Student: How can a binder cover a surface where greasy side chains lie among charges and exposed backbone groups, without leaving those polar groups short of partners? That is the problem posed by this site on the sulfate adenylyltransferase subunit 1 domain protein of Mycobacteroides abscessus.

The target sequence is MDASRGDLIASLDVPDPVSELDGTVCWLADKPLKAGARLLLKHGTRTVPAIIGALVERFDEQNLSADPAPESLELNDIGQISIRLAEAISVDEYVDDRTAGSFLLIDPSSGNTLAAGLVGNALRAVELNRA

The starting design, a 66-residue helical minibinder, is SKKLLRFFFANFKKSMKKFRKWVLKKEKKAKNEEEREEVEEEIQEEFIELVEEFIKLFKEYKKEEQ

In silico complex, binder last:
Amino acid sequence: MDASRGDLIASLDVPDPVSELDGTVCWLADKPLKAGARLLLKHGTRTVPAIIGALVERFDEQNLSADPAPESLELNDIGQISIRLAEAISVDEYVDDRTAGSFLLIDPSSGNTLAAGLVGNALRAVELNRA
Amino acid sequence: SKKLLRFFFANFKKSMKKFRKWVLKKEKKAKNEEEREEVEEEIQEEFIELVEEFIKLFKEYKKEEQ
Repeated sequence: MDASRGDLIASLDVPDPVSELDGTVCWLADKPLKAGARLLLKHGTRTVPAIIGALVERFDEQNLSADPAPESLELNDIGQISIRLAEAISVDEYVDDRTAGSFLLIDPSSGNTLAAGLVGNALRAVELNRA
Repeated sequence: SKKLLRFFFANFKKSMKKFRKWVLKKEKKAKNEEEREEVEEEIQEEFIELVEEFIKLFKEYKKEEQ
């Protein structure tokens, strides 16, 4: 077993893929998003099965707040979610690379786009970038 | 003031509704996988632009509130 030099070079040049990510999404579907939803995540040319793990926050425009642990994301809601992927992918946070840090959530049955999203936490990044 | 902020978010909400309608229209026209991928790229680009415009306007609102 001689995997020394080639394996080392590949390891140093390849970012570690992730099988879980956090994202800020805008929900575009009439059907509400709930935790445990099974859908597809499209990032770049990759489309992989995904499960929504948690609904972390929902933006409340009336109070200008991020309300924790919503029961759902409804049409046009902006929210923070956690996502578990069936296959690991290489992503960047949106603040570091706008294109590599964006994704779509796709309905596996219709192929329609359920959400547009940004890797990381855009609600917190806005607050951090204020100063 | 809260009145100005509500006006700002009402306009942003209208933009998101238009974005959704545009997405539905573009997806309906896609006839194959290649066209679907092109539409998906356009959706991502348009969403990024909307988010950046929202962040810019929100920062301007926060500065005026002080």

Tutor: Every structure and outcome here is a computed estimate, plausible perhaps, but not measured.

Student: Is the E27K/I43V variant worse at binding than the starting design?

Tutor: Yes, it is predicted to be far worse. Binder Glu27 hydrogen-bonds to the backbone and side chain of target Thr113, and binder Ile43 rests against target Leu104. Lysine cannot accept those bonds and valine has less reach, but the variant cannot be placed reliably, and neither mutation can be singled out.

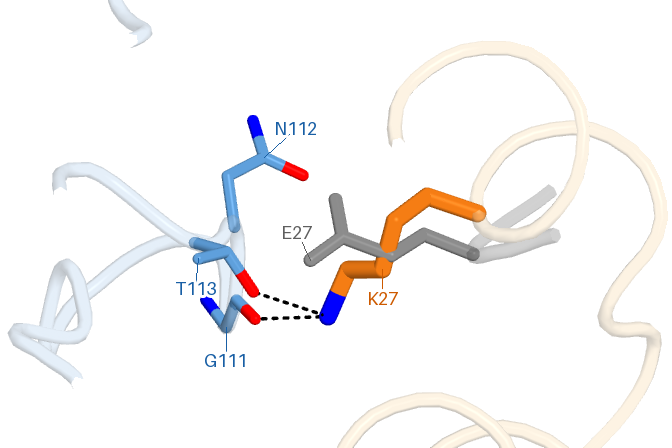
E27K beside target Gly111, Asn112 and Thr113, with the old side chain gray, the new one orange and target residues blue. These views use one predicted model apiece and draw its polar contacts as dashes; the discussion ignores those that don't recur across predictions.

Student: Were the binder to carry I43Y/E52P, how would it fare?

Tutor: Likely far worse, again with no trustworthy bound arrangement. Tyrosine may crowd target Leu104, while proline replaces a hydrogen-bond partner of target Tyr94 and may distort the binder's second helix.

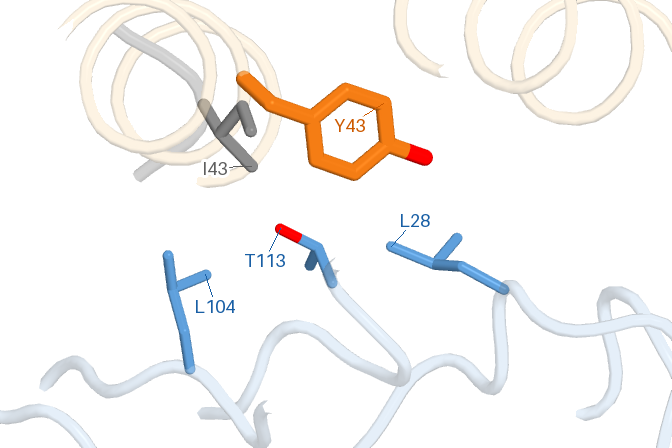
I43Y with target Leu28, Leu104 and Thr113.

Student: What's E27V likely to do to binding?

Tutor: Likely diminish it. Valine only grazes target Asn112 and Thr113 and loses glutamate's hydrogen bonds. A wholly nonpolar side chain seems ill suited to this polar loop.

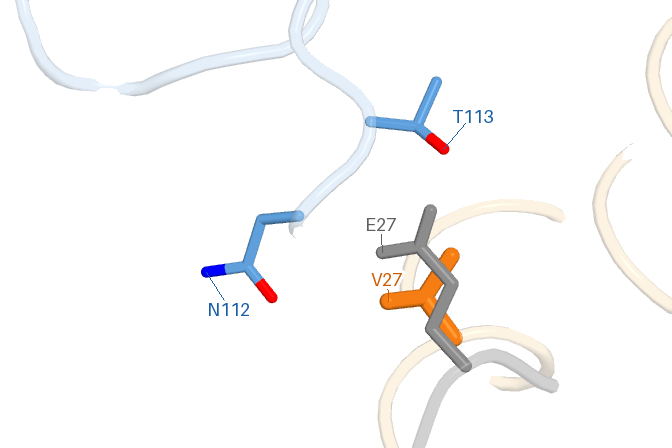
E27V with target Asn112 and Thr113.

Student: Should I expect L5V/R20Q/R36K/F47I to leave binding intact, or change it?

Tutor: Expect a change for the worse. Binder Val5 hardly reaches target Leu64. Binder Gln20 lacks arginine's salt bridge to target Asp30 and its bond to the target's Leu28 backbone. Binder Lys36 lets go of target Gly111, and binder Ile47 misses target Gly117 and Leu118. Any of these losses could matter.

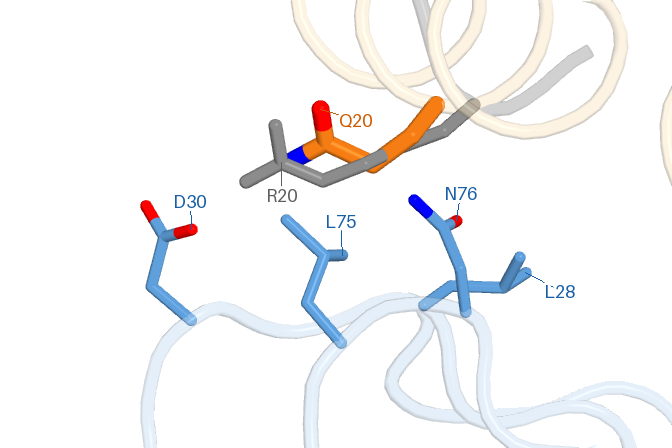
R20Q with target Leu28, Asp30, Leu75 and Asn76.

Student: After E27D, does the binder bind more or less avidly?

Tutor: Apparently neither; predicted binding looks unchanged, so the starting design remains the current lead. Aspartate is shorter, but its carboxylate preserves the hydrogen bonds to target Thr113.

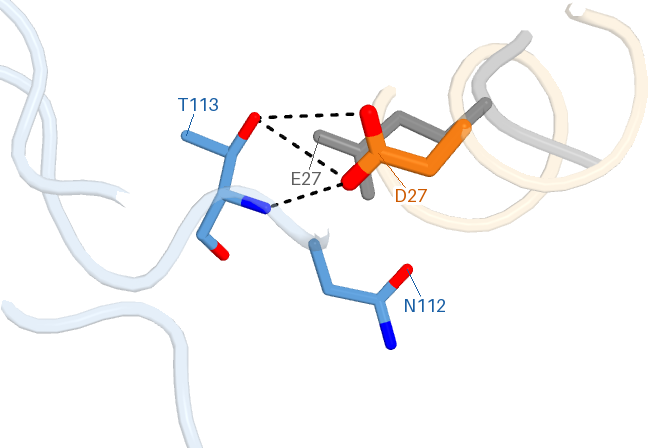
E27D with target Asn112 and Thr113.

Student: Is K59W worse at binding the target than the current lead?

Tutor: Yes, it is modelled as worse. Binder Lys59 just brushes target Asn129, and tryptophan finds no lasting partner. The contacts don't explain the decline.

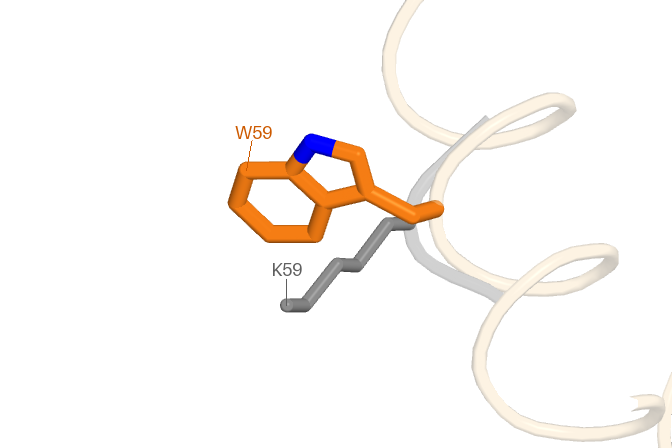
K59W, with the old binder laid onto the new pose and no target residue near enough to draw.

Student: Is the K13F variant worse at binding?

Tutor: No, it's predicted to be better, and it becomes the current lead. Lysine's salt bridge with target Glu61 gives way to a ring lying against target Phe59 and Glu61. Binder Phe54 and Ile55 also gain packing, though binder Leu5 leaves target Leu64. Burying nonpolar surface probably outweighs the lost ion pair.

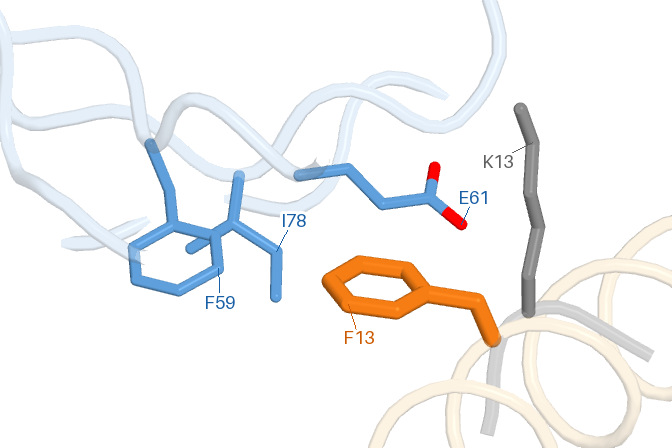
K13F with target Phe59, Glu61 and Ile78.

Student: Were this lead to carry E27T, how would it fare?

Tutor: Likely on par, and the binder keeps Glu27. Threonine merely skims target Asn112 and loses the bonds to target Thr113, so those seem dispensable here. Since similarly sized valine does worse, polarity may be what counts, although those rounds start from different leads.

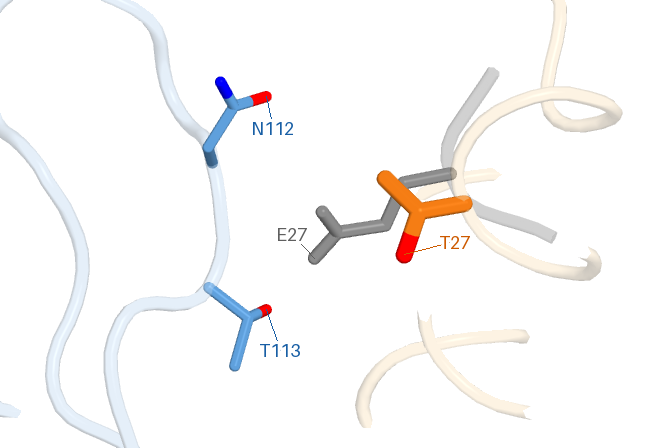
E27T with target Asn112 and Thr113.

Student: What's V23P likely to do to binding?

Tutor: Likely diminish it greatly. Binder Val23 has only a glancing contact with target Leu28, and proline has no stable one. Proline lacks the backbone NH that a helix needs, so it probably disturbs the first helix. Consistent with that, binder Arg20 loses its bond to the target's Leu28 backbone.

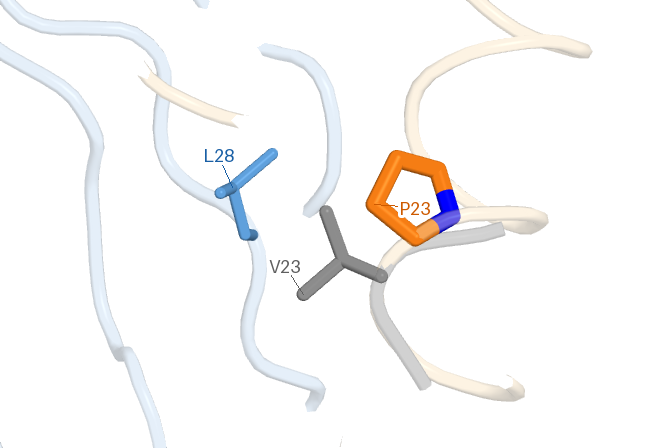
V23P with target Leu28.

Student: Should I expect F54Y to leave binding intact?

Tutor: No, expect it to worsen. Binder Phe54 nestles among target Phe59, Ile78 and Leu123, whereas tyrosine retains only the last. Its hydroxyl may be costly to bury in such oily surroundings.

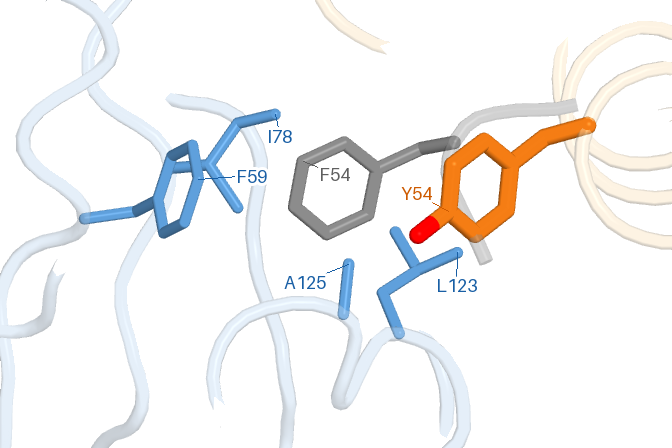
F54Y with target Phe59, Ile78, Leu123 and Ala125.

Student: After E40L, is binding more or less avid?

Tutor: More avid, the prediction suggests, and the mutation is kept. Leucine retains glutamate's packing against target Lys42 and Leu104 and adds target Ile106, while binder Glu37 takes over the salt bridge to target Lys42. The gain plausibly comes from covering more nonpolar surface with that charge still paired.

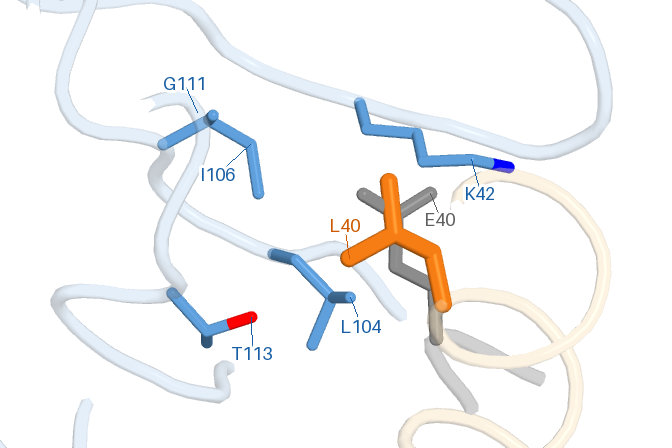
E40L with target Lys42, Leu104 and Ile106.

Student: Is M16L/E52D worse at binding the target than the current lead?

Tutor: No, it is computed to be better, and both mutations carry forward. Binder Leu16 keeps methionine's contact with target Cys26 and adds target Ile78. Binder Asp52 preserves the salt bridge to target Arg98 but drops the hydrogen bond to target Tyr94. Elsewhere, binder Gln44 gains bonds to target Ser102. This round cannot apportion the credit.

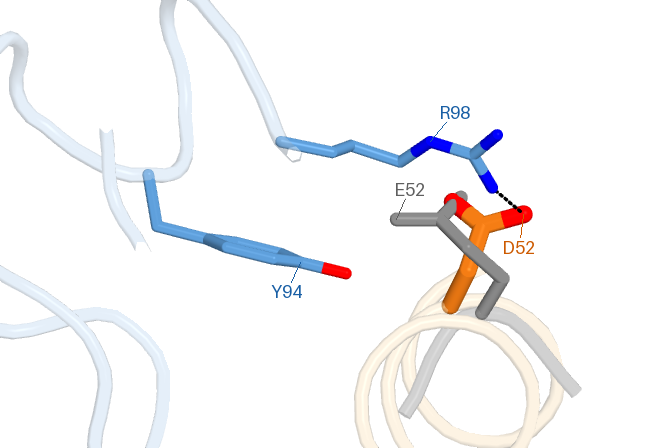
E52D with target Tyr94 and Arg98.

Student: Is the L40R variant worse at binding?

Tutor: No, they're comparable in the prediction, and the lead stands. Arginine's hydrocarbon stem covers target Lys42, Leu104 and Ile106 as leucine does, and the residue adds a hydrogen bond to the target's Gly111 backbone. Binder Gln44 loses its bonds to target Ser102, perhaps offsetting that.

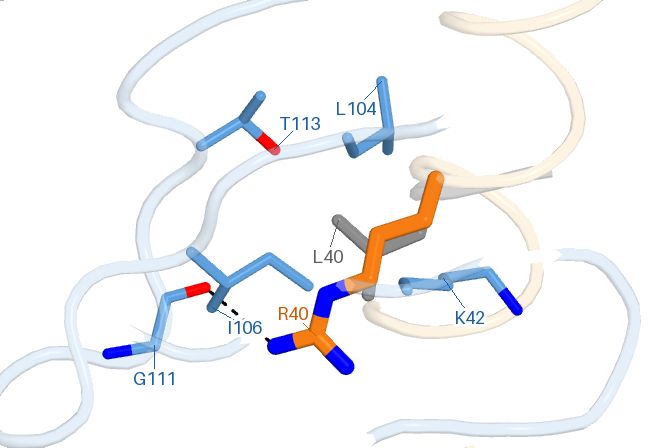
L40R with target Lys42, Leu104, Ile106 and Gly111.

Student: Were the binder to carry Q44L, how would it fare?

Tutor: Likely on par with the current lead, which stays. Hydrogen bonds to target Ser102 are exchanged for packing against target Ser102, Phe103 and Leu104, apparently an even trade.

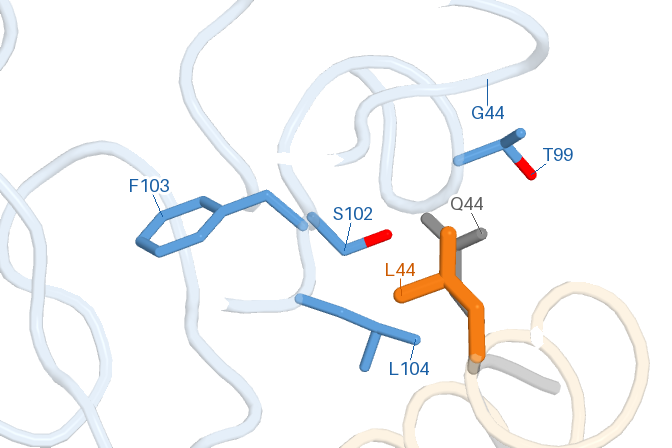
Q44L with target Ser102, Phe103 and Leu104.

Student: What's F12R/E37I/V51Q/F58I likely to do to binding?

Tutor: Likely diminish it sharply. Binder Arg12 abandons target Ile78 and Leu123, and binder Ile37 cannot pair with target Lys42. Binder Gln51 keeps target Leu118 but loses target Tyr94 and Leu123, while binder Ile58 shifts from target Leu128 to Ala125 and Val126. Putting polar groups against a hydrophobic patch is a plausible cause, though no mutation is isolated.

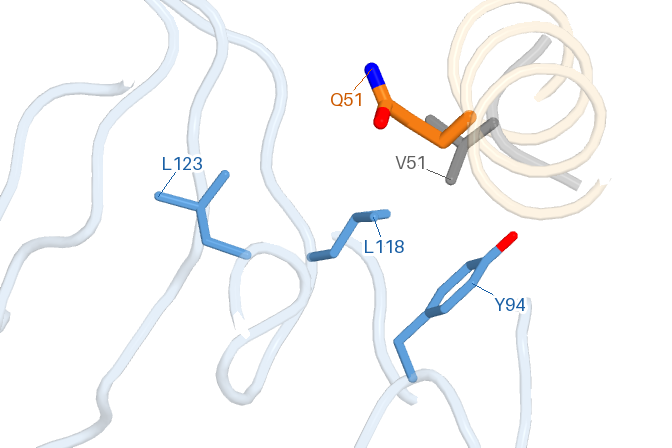
V51Q with target Tyr94, Leu118 and Leu123.

Student: Should I expect F9Y/R20H/L40R/Q44L to leave binding intact, or change it?

Tutor: Expect a change for the better, making this the current lead. Binder Tyr9 holds target Phe59 and Leu64 but releases target Leu128. Binder His20 keeps arginine's packing and its bond to the target's Leu28 backbone, without the salt bridge to target Asp30. Binder Arg40 again bonds to target Gly111, and binder Leu44 again covers target Ser102 through Leu104. Those last mutations are each neutral alone, so the gain may come from the others or from the combination.

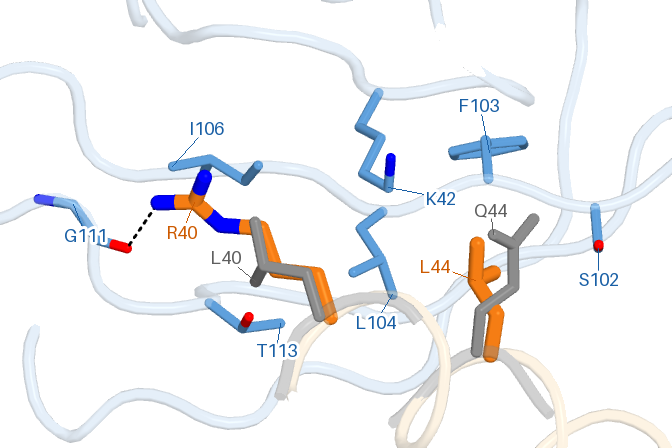
L40R/Q44L with target Lys42, Ser102, Phe103, Leu104, Ile106 and Gly111.

Student: After F58S, does the binder bind more or less avidly?

Tutor: Less avidly, by the prediction. Binder Phe58 leans on target Leu128, whereas serine makes no persistent contact. Binder Ile55 also loses target Ala122 and Leu128, suggesting that the ring supports neighboring packing.

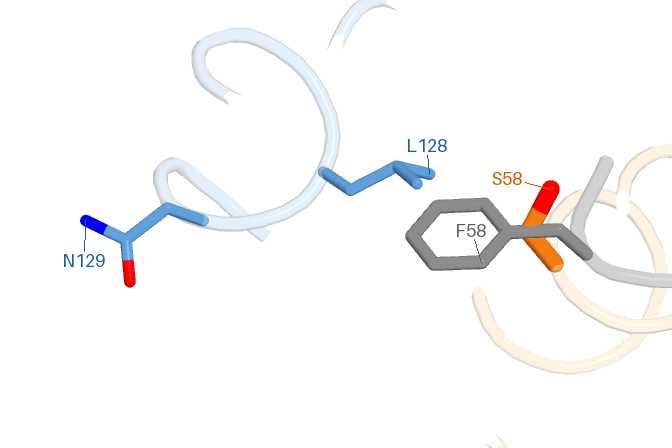
F58S with target Leu128 and Asn129.

Student: Is I55V worse at binding the target than the current lead?

Tutor: Yes, it is predicted to be worse. Isoleucine reaches target Ala122 and Leu128, and valine, a carbon smaller, apparently falls short. Binder Ile48 also loses its hold on target Tyr94.

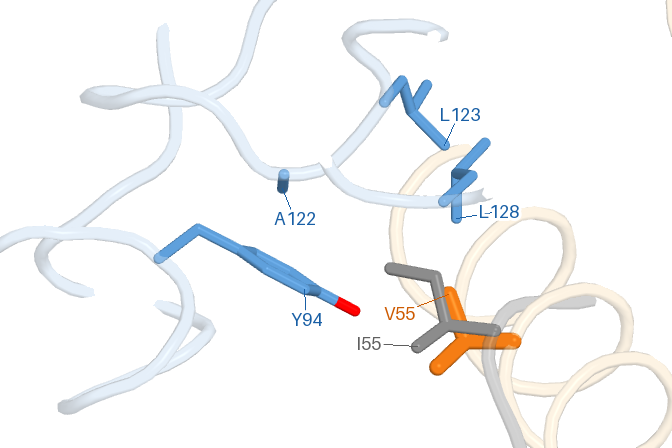
I55V with target Tyr94, Ala122, Leu123 and Leu128.

Student: Which design comes out best overall?

Tutor: The one carrying F9Y/K13F/M16L/R20H/E40R/Q44L/E52D, which is predicted to bind far better than the start, with a confidently modelled interface.

Its sequence is SKKLLRFFYANFFKSLKKFHKWVLKKEKKAKNEEEREEVREEILEEFIELVDEFIKLFKEYKKEEQ

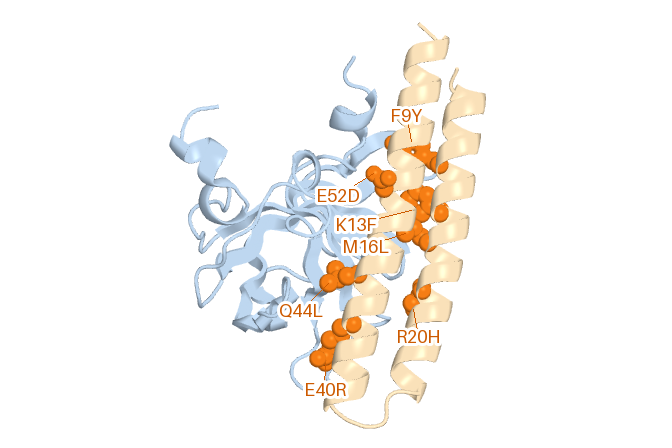
The whole final complex, with the target pale blue, the binder pale orange and side chains that differ from the start as orange spheres.

Student: So what does this target want from a binder?

Tutor: The predictions favor a broad hydrophobic face across both helices. On the first, binder Tyr9, Phe12, Phe13 and Leu16 cover target Phe59, Leu64, Ile78, Leu123 and Cys26, with the clearest evidence for a ring at 13. On the second, binder Phe47 and Val51 cover the patch around target Leu118 and Tyr94, while binder Phe54, Ile55 and Phe58 supply nonpolar bulk against target Ala122, Leu123 and Leu128.

Around that face, they favor a polar residue at binder position 27, and leucine or arginine at 40 to reach target Ile106. Binder position 44 accepts glutamine or leucine. The best design also keeps a hydrogen-bond partner at 20 for the target's Leu28 backbone, and acids at 37 and 52 for target Lys42 and Arg98.

They disfavor proline within the binder's helices, valine at 27, tryptophan at 59, a hydroxyl on the ring at 54, shrinking 55 to valine or 58 to serine and, less certainly, polar replacements at 12 and 51.